# Designing a minibinder against a bacterial O-methyltransferase

The target is a bacterial O-methyltransferase, possibly one domain of the full protein.

Target sequence: MTLLSHPIVATLLDRLYGEADALMPATRAVFAGVPEAEQDRLMRSKADYRDLYGRLKDMPLPVSRETGALLYMLARGSRAQTIVEFGTSFGLSTLHLAAALRDNGGGRLITSEFEATKVARAQANLAAAGLADLVEFREGDALQTLRADLPPVIDLVLLDGAKGLYADVLDLLESRLRPGAYVVADNADYSPDYLARVRSPERGYLSVPFGGDVELSMRLG

Starting binder, 84 residues: MRITREELRELFRGVDGEKFAKNVQAYELRILAFAENAAPRPDAEEILEDDLEILSALLELGGMDPEEIERRIDEIRRTLRENR

Modelled complex:
Amino acid sequence: MTLLSHPIVATLLDRLYGEADALMPATRAVFAGVPEAEQDRLMRSKADYRDLYGRLKDMPLPVSRETGALLYMLARGSRAQTIVEFGTSFGLSTLHLAAALRDNGGGRLITSEFEATKVARAQANLAAAGLADLVEFREGDALQTLRADLPPVIDLVLLDGAKGLYADVLDLLESRLRPGAYVVADNADYSPDYLARVRSPERGYLSVPFGGDVELSMRLG
Amino acid sequence: MRITREELRELFRGVDGEKFAKNVQAYELRILAFAENAAPRPDAEEILEDDLEILSALLELGGMDPEEIERRIDEIRRTLRENR
């Protein structure tokens, strides 16, 4: 039995996804009255992303259930021991990744989140699942929190924070990606410079789309 | 330690398996790249068998013909033997 199937973890995840689903009308309301082109600009922006995410600070914005399950399977199948996550939010993807690390026999997950209230919520959720010992939470701007004190080898990266920063965050991590390491980017269509990076074979990645807007990449070496 | 087909089905209950299977191509290519380029490790064979089990189950969830799944798995294994 996987840890994701354990009653405590499964019940917690069901509740958190149910709460996220219930907040979708409020999430859509944040964008009410904002033209679609302006929404797209804000999502892609490297400069204005903090204003947008400040408006979303109370919204969990999780990866889909399908993407969460995929993250667990990739971490298990690759025998991941070290994982870095950009964009903790309320910790739903963090729970999937930490569960995989526990089922692999241990490991380390470093997760970065800008909003202090989201960090506190995620810490509580990981503690409720008995997984907090595997997770190092880094509060603040990921371009600072993920700049130093990183493991020498990274097995899996999730990019799910501010979409315009994906290529910049990858630049901080890339030299530590082992051959065969996965990089998963949620909502990657908002980050064209990132897509160009990972879809160029000479840049050392094998990359394909997964699901609606997830980009799944593997480091070649 | 190995994930089972039953565990995978539980994780993907209610998911459009056909749509999901189309999105598994990167995992197939990762398995091949692992076999061709990864340095040998004490647990490399075990990792590969876990990856092949996951791939098989993902393709099954997408409704792919069992004979085609078997053929794809056999091709990956053959490539591994030929590259050793």
């Amino acid at each position: 039995m996987t840890l994701l199937s354990h009653p405590i973890v499964a019940t917690l995840l069901d509740r958190l996804y149910g709460e996220a689903d219930a907040l979708m009308p409020a999430t859509r309301a944040v964008f009410a009255g904002v033209p679609e082109a302006e929404q797209d600009r804000l999502m892609r922006s490297k400069a204005d992303y903090r204003d947008l995410y400040g408006r979303l600070k109370d919204m969990p914005l999780p990866v889909s259930r399908e993407t969460g399950a995929l993250l667990y399977m990739l971490a298990r199948g690759s025998r991941a021991q070290t994982i870095v996550e950009f964009g903790t939010s309320f910790g739903l993807s963090t729970l999937h990744l930490a569960a995989a690390l526990r089922d692999n026999g241990g490991g380390r997950l470093i997760t970065s989140e800008f909003e202090a209230t989201k960090v506190a919520r995620a810490q509580a959720n990981l503690a409720a699942a008995g997984l907090a010992d595997l997770v190092e939470f880094r509060e603040g701007d990921a371009l600072q929190t993920l700049r130093a004190d990183l493991p020498p080898v990274i097995d899996l990266v999730l990019l799910d924070g501010a979409k315009g920063l994906y290529a910049d965050v990858l630049d901080l991590l890339e030299s530590r990606l082992r051959p065969g390491a996965y990089v998963v980017a949620d909502n990657a269509d908002y980050s064209p410079d990132y897509l160009a990076r990972v879809r160029s074979p000479e840049r050392g990645y094998l990359s394909v789309p997964f699901g609606g807007d997830v980009e799944l990449s593997m480091r070649l070496g | 330690m190995r994930i089972t087909r039953e565990e995978l089905r539980e994780l993907f209950r209610g998911v459009d398996g056909e749509k999901f299977a189309k999105n598994v191509q990167a995992y197939e290519l990762r398995i091949l790249a692992f076999a061709e380029n990864a340095a040998p490790r004490p647990d490399a064979e075990e990792i590969l068998e876990d990856d092949l089990e996951i791939l098989s189950a993902l393709l099954e969830l997408g409704g792919m013909d069992p004979e085609e799944i078997e053929r794809r798995i056999d091709e990956i294994r053959r490539t591994l033997r030929e590259n050793r």

The site spans a target helix running through A69, M73 and G77, neighbouring strands bearing L206, F210 and M218, and loops containing the N-terminus, R79 and R178.

All structures and binding effects here are model predictions, and experiments could show something different. Each step alters the parent, meaning the best design so far, and is compared with it.

## Step 1

What does D51→E do in the binder's third helix?

Prediction: Binding is much weaker, and the parent stays. D51 rests against target G77, whereas the E51 variant cannot be placed on the target with confidence. Glycine exposes the backbone to close approach, which may leave little room for a longer acidic side chain.

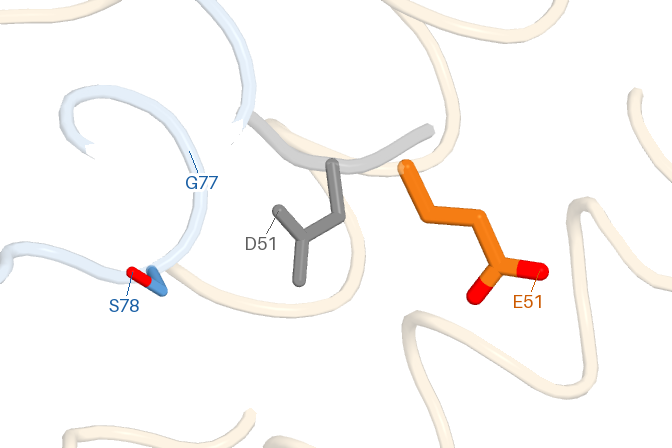
D51→E near target G77 and S78, with the variant overlaid on the parent's pose (old side chain gray, new orange, target residues blue). Throughout, dashed lines are the polar contacts of just the one model drawn; the discussion ignores those that don't recur across predictions.

## Step 2

What happens when the binder's loop swap A38→F accompanies D51→N?

Prediction: Binding becomes much stronger, and both swaps carry forward. N51 keeps the packing on target G77 and adds a hydrogen bond to its backbone. An amide can donate to a carbonyl, which a charged carboxylate cannot. Position 38 has no steady contact here before or after, but neither swap can be credited alone.

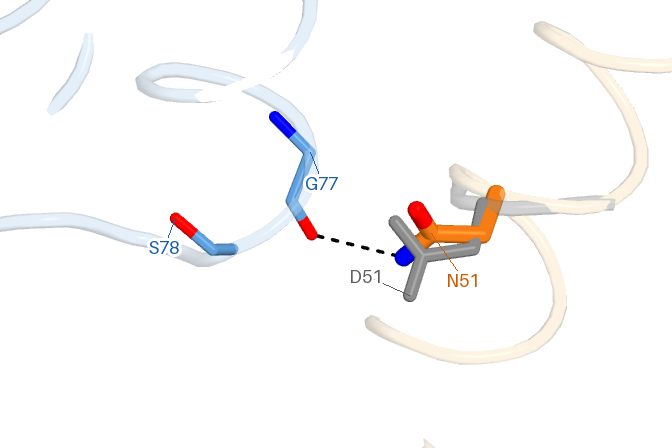
D51→N beside target G77 and S78.

## Step 3

How does R30→L fare in the binder's second helix?

Prediction: Stronger binding makes this the new parent. R30 lies against target Y182, L216 and M218; leucine keeps the latter two and trades Y182 for L206. This largely nonpolar strand surface probably suits a hydrocarbon better than a charge.

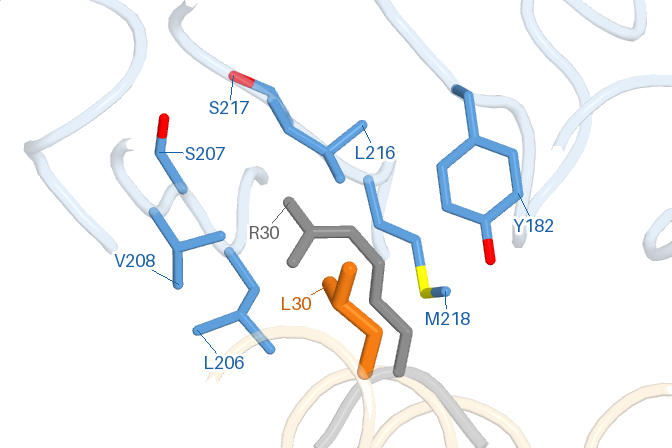
R30→L among target Y182, L206, L216 and M218.

## Step 4

What follows from L11→F in the binder's first helix?

Prediction: The variant binds far more weakly and is dropped. L11 sits against target A69, Y72 and M73. The ring gains target L4 but loses M73, while binder E10 loses its hydrogen bonds to target T2 and S5. The bulkier group may unsettle this helix.

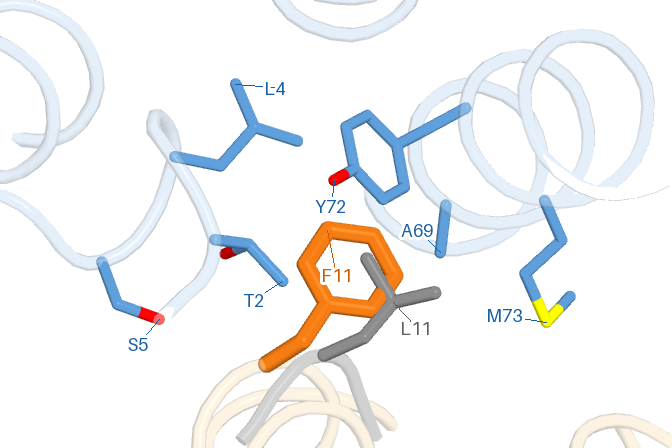
L11→F with target L4, A69, Y72 and M73.

## Step 5

What is the effect of K19→E in the binder's second helix?

Prediction: Binding hardly changes, so the parent stands. K19 has no steady partner, and glutamate only grazes target G211 and G212. Charge seems to matter little at this edge.

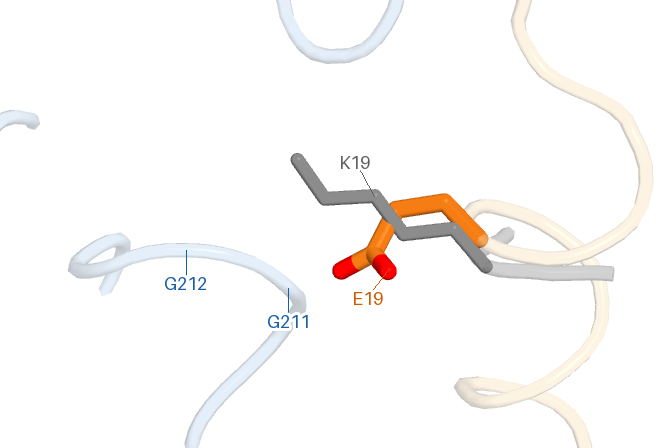
K19→E near target G211 and G212.

## Step 6

How does D16→W perform in the loop between the binder's first two helices?

Prediction: Binding weakens, and the swap is set aside. The backbone of D16 hydrogen-bonds to target E66. Tryptophan lies against target E66 and F210 but loses that bond, and binder E7 and E10 lose touch with target M1. The added packing apparently fails to compensate.

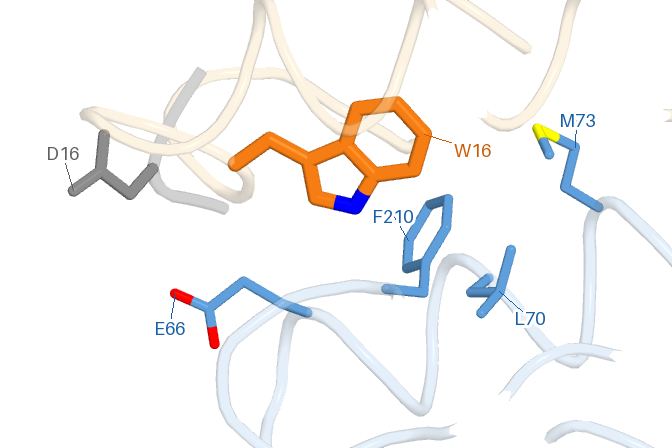
W16 from D16→W, with target E66, L70, M73 and F210.

## Step 7

What comes of pairing L11→A and F38→H in the binder?

Prediction: Binding is about the same, and neither swap is kept. Of leucine's target partners, A11 retains only Y72. In this parent F38 rests on target P179 and G180, which histidine merely brushes. Binder A39 gains a backbone hydrogen bond with target P179, possibly offsetting these losses.

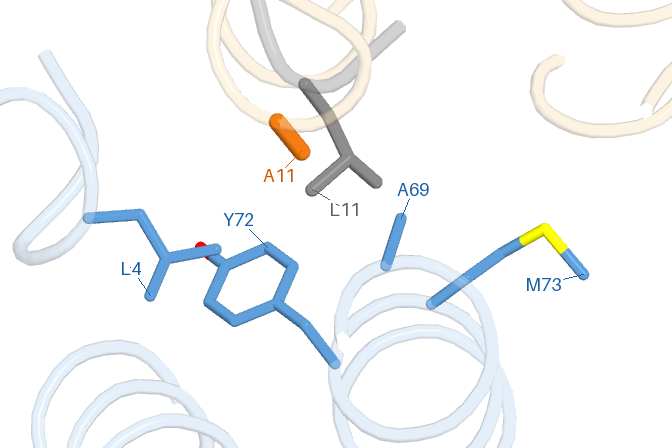
L11→A with target L4, A69, Y72 and M73.

## Step 8

What does L11→V do on its own?

Prediction: The result is weaker binding, leaving the parent in place. Valine reaches target A69 and Y72 but not M73, which binder F20 also loses. Leucine's shape may fit best, although alanine loses M73 too in the neutral pair of step 7, so that contact cannot be the whole explanation.

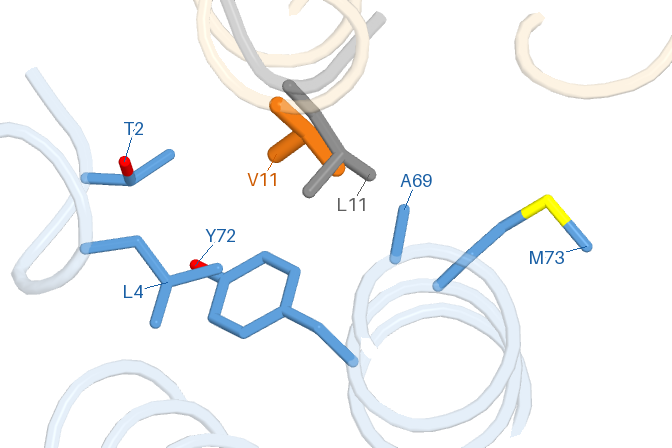
L11→V with target A69, Y72 and M73.

## Step 9

How do F34→Y and L58→F, in the binder's second and third helices, fare together?

Prediction: Together they weaken binding and are discarded. Position 34 keeps target M218 and adds G180; position 58 keeps target M73 and adds F210. These gains do not explain the decline, and neither swap can be singled out.

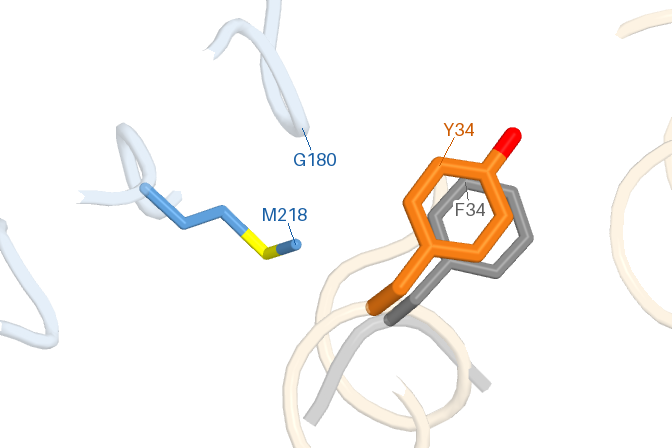
F34→Y beside target G180 and M218.

## Step 10

What happens with M1→L at the binder's N-terminus?

Prediction: Binding is weaker, so methionine stays. Its backbone hydrogen-bonds to target R76, while leucine finds no steady contact. The binder shifts position, and its E10 loses hydrogen bonds to target T2 and S5, suggesting that the terminus helps seat the first helix.

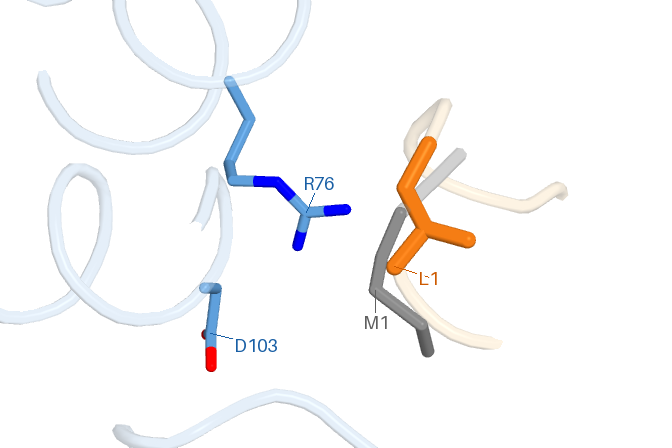
M1→L with target R76 and D103.

## Step 11

What results from D16→T with N23→V in the binder's second helix?

Prediction: This pair binds more weakly and is not retained. T16 loses the backbone hydrogen bond to target E66, as W16 does. V23 still touches target F210 but cannot make asparagine's hydrogen bond to the backbone of target G211. Either swap could be responsible.

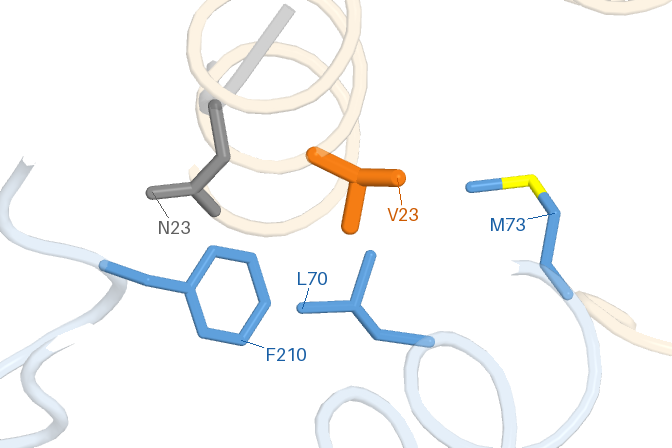
N23→V near target L70, M73 and F210, with the old binder overlaid on the new pose.

## Step 12

What does the binder's loop swap F38→W do?

Prediction: Binding holds roughly level, and phenylalanine remains. Tryptophan keeps target G180 and exchanges P179 for R178. This target loop appears to accept either ring.

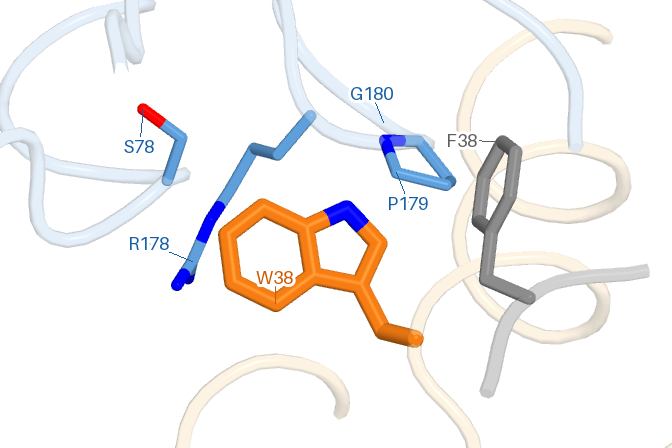
F38→W by target R178, P179 and G180, with the old binder overlaid on the new pose.

## Step 13

How does R41→E fare in the same binder loop?

Prediction: There is no real change in binding, and the parent stays. R41 sits near the like charge of target R178. Glutamate removes that pairing but forms no steady contact, so any repulsion is probably minor.

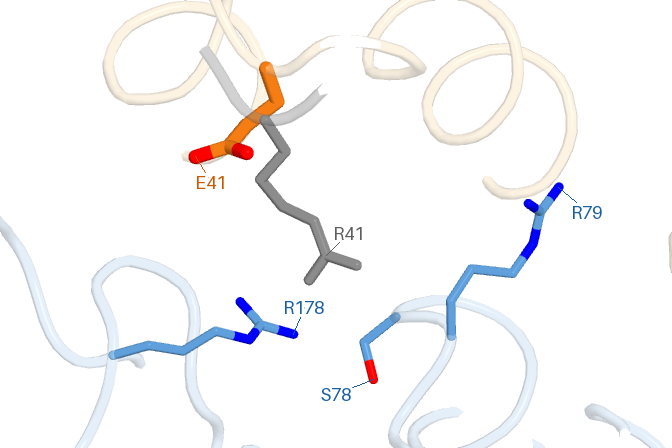
R41→E near target S78, R79 and R178.

## Step 14

What is the effect of N23→A in the binder?

Prediction: Binding strengthens, giving a new parent. Alanine gives up the hydrogen bond to target G211 but still meets target F210, and a small, helix-favoring residue may sit more comfortably against that ring. Binder M1 also trades its backbone hydrogen bond for packing on target R76 and G77.

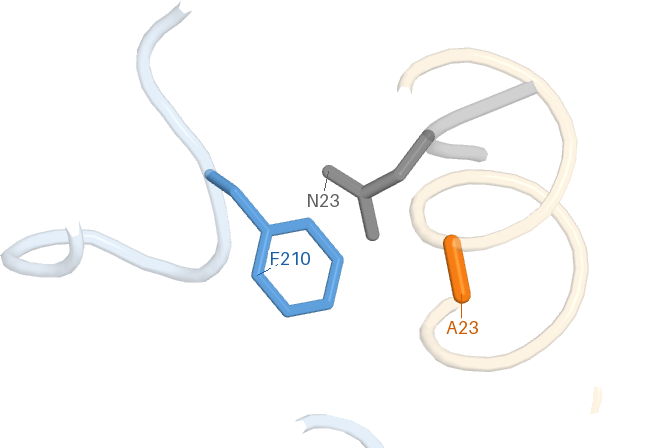
N23→A against target F210, with the old binder overlaid on the new pose.

## Step 15

What follows from A23→L at that position?

Prediction: Leucine gives weaker binding, so alanine stays. It keeps target F210 and adds L70, but binder M1 loses its packing on target R76 and G77. Extra bulk may disturb the wider fit, which is also consistent with the valine-containing pair in step 11.

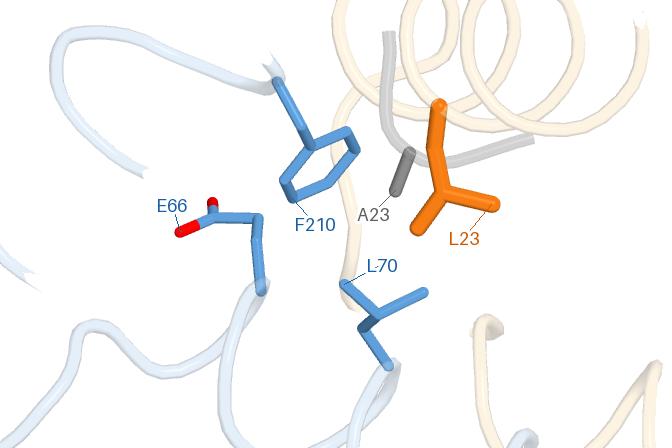
A23→L with target E66, L70 and F210.

## Step 16

How does R13→K perform in the loop after the binder's first helix?

Prediction: Binding is essentially unchanged, and the parent is kept. Both residues form a salt bridge with target D14, so either positive side chain seems to serve.

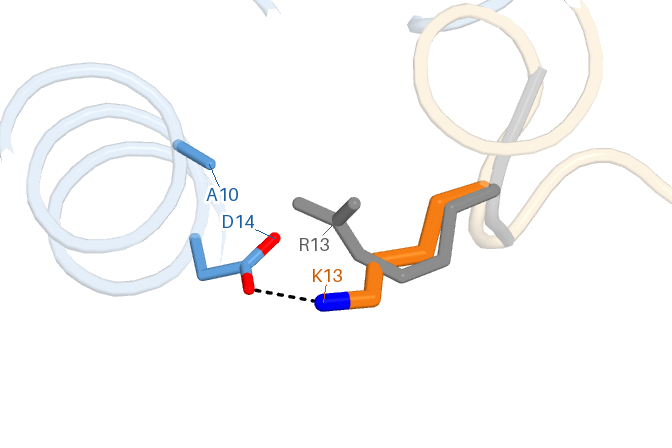
R13→K near target A10 and D14.

## Step 17

What does R41→D do in the binder?

Prediction: Binding stays much as it is, and arginine remains. In this parent R41 lies near target R178 and hydrogen-bonds to the backbone of target P179. Aspartate has no steady partner, so losing the repulsion and the bond may balance out, or neither may matter much.

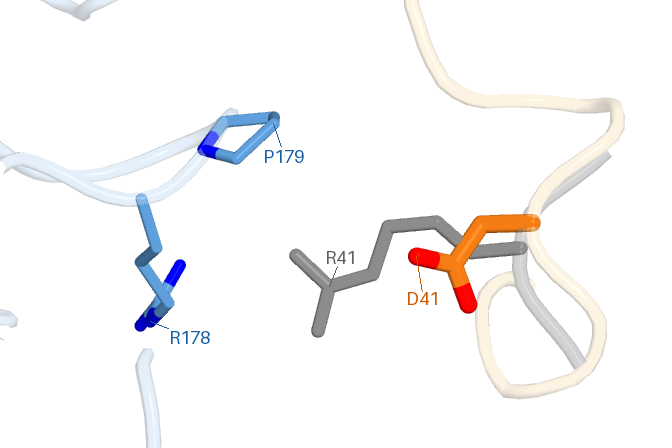
R41→D near target R178 and P179.

## The resulting design

The best design comes from step 14 and carries N23→A, R30→L, A38→F and D51→N. Its interface is modelled with confidence, and its predicted binding is much stronger than the starting binder's.

Final sequence: MRITREELRELFRGVDGEKFAKAVQAYELLILAFAENFAPRPDAEEILEDNLEILSALLELGGMDPEEIERRIDEIRRTLRENR

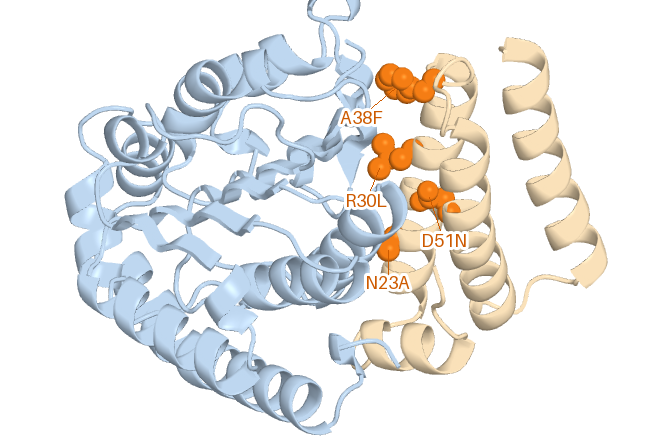
The final complex, with the target pale blue, the binder pale orange and side chains that differ from the start as orange spheres.

## What this target wants

The predictions favor a nonpolar core of well-fitted side chains. Binder L11, F12, Y27 and L58 surround target M73, and leucine is the best-supported choice at binder position 11. Position 23 prefers alanine against target F210, and position 30 prefers leucine to arginine on the strand surface around target L216.

At binder position 51, they favor asparagine bonding to the backbone of target G77, though it is tested only alongside F38. That ring ends up against target P179, G180, M218 and L220, and tryptophan does about as well. Around the rim, binder E7 bonds to the target's N-terminal backbone, E46 and D50 pair with target R79, and a positive residue at 13 meets target D14.

The predictions argue for keeping binder M1 and D16, and against glutamate at 51, phenylalanine or valine at 11, leucine at 23, and Y34 combined with F58. Reversing the charge at binder position 19 or 41 brings no predicted gain, and larger side chains that add contacts often weaken predicted binding.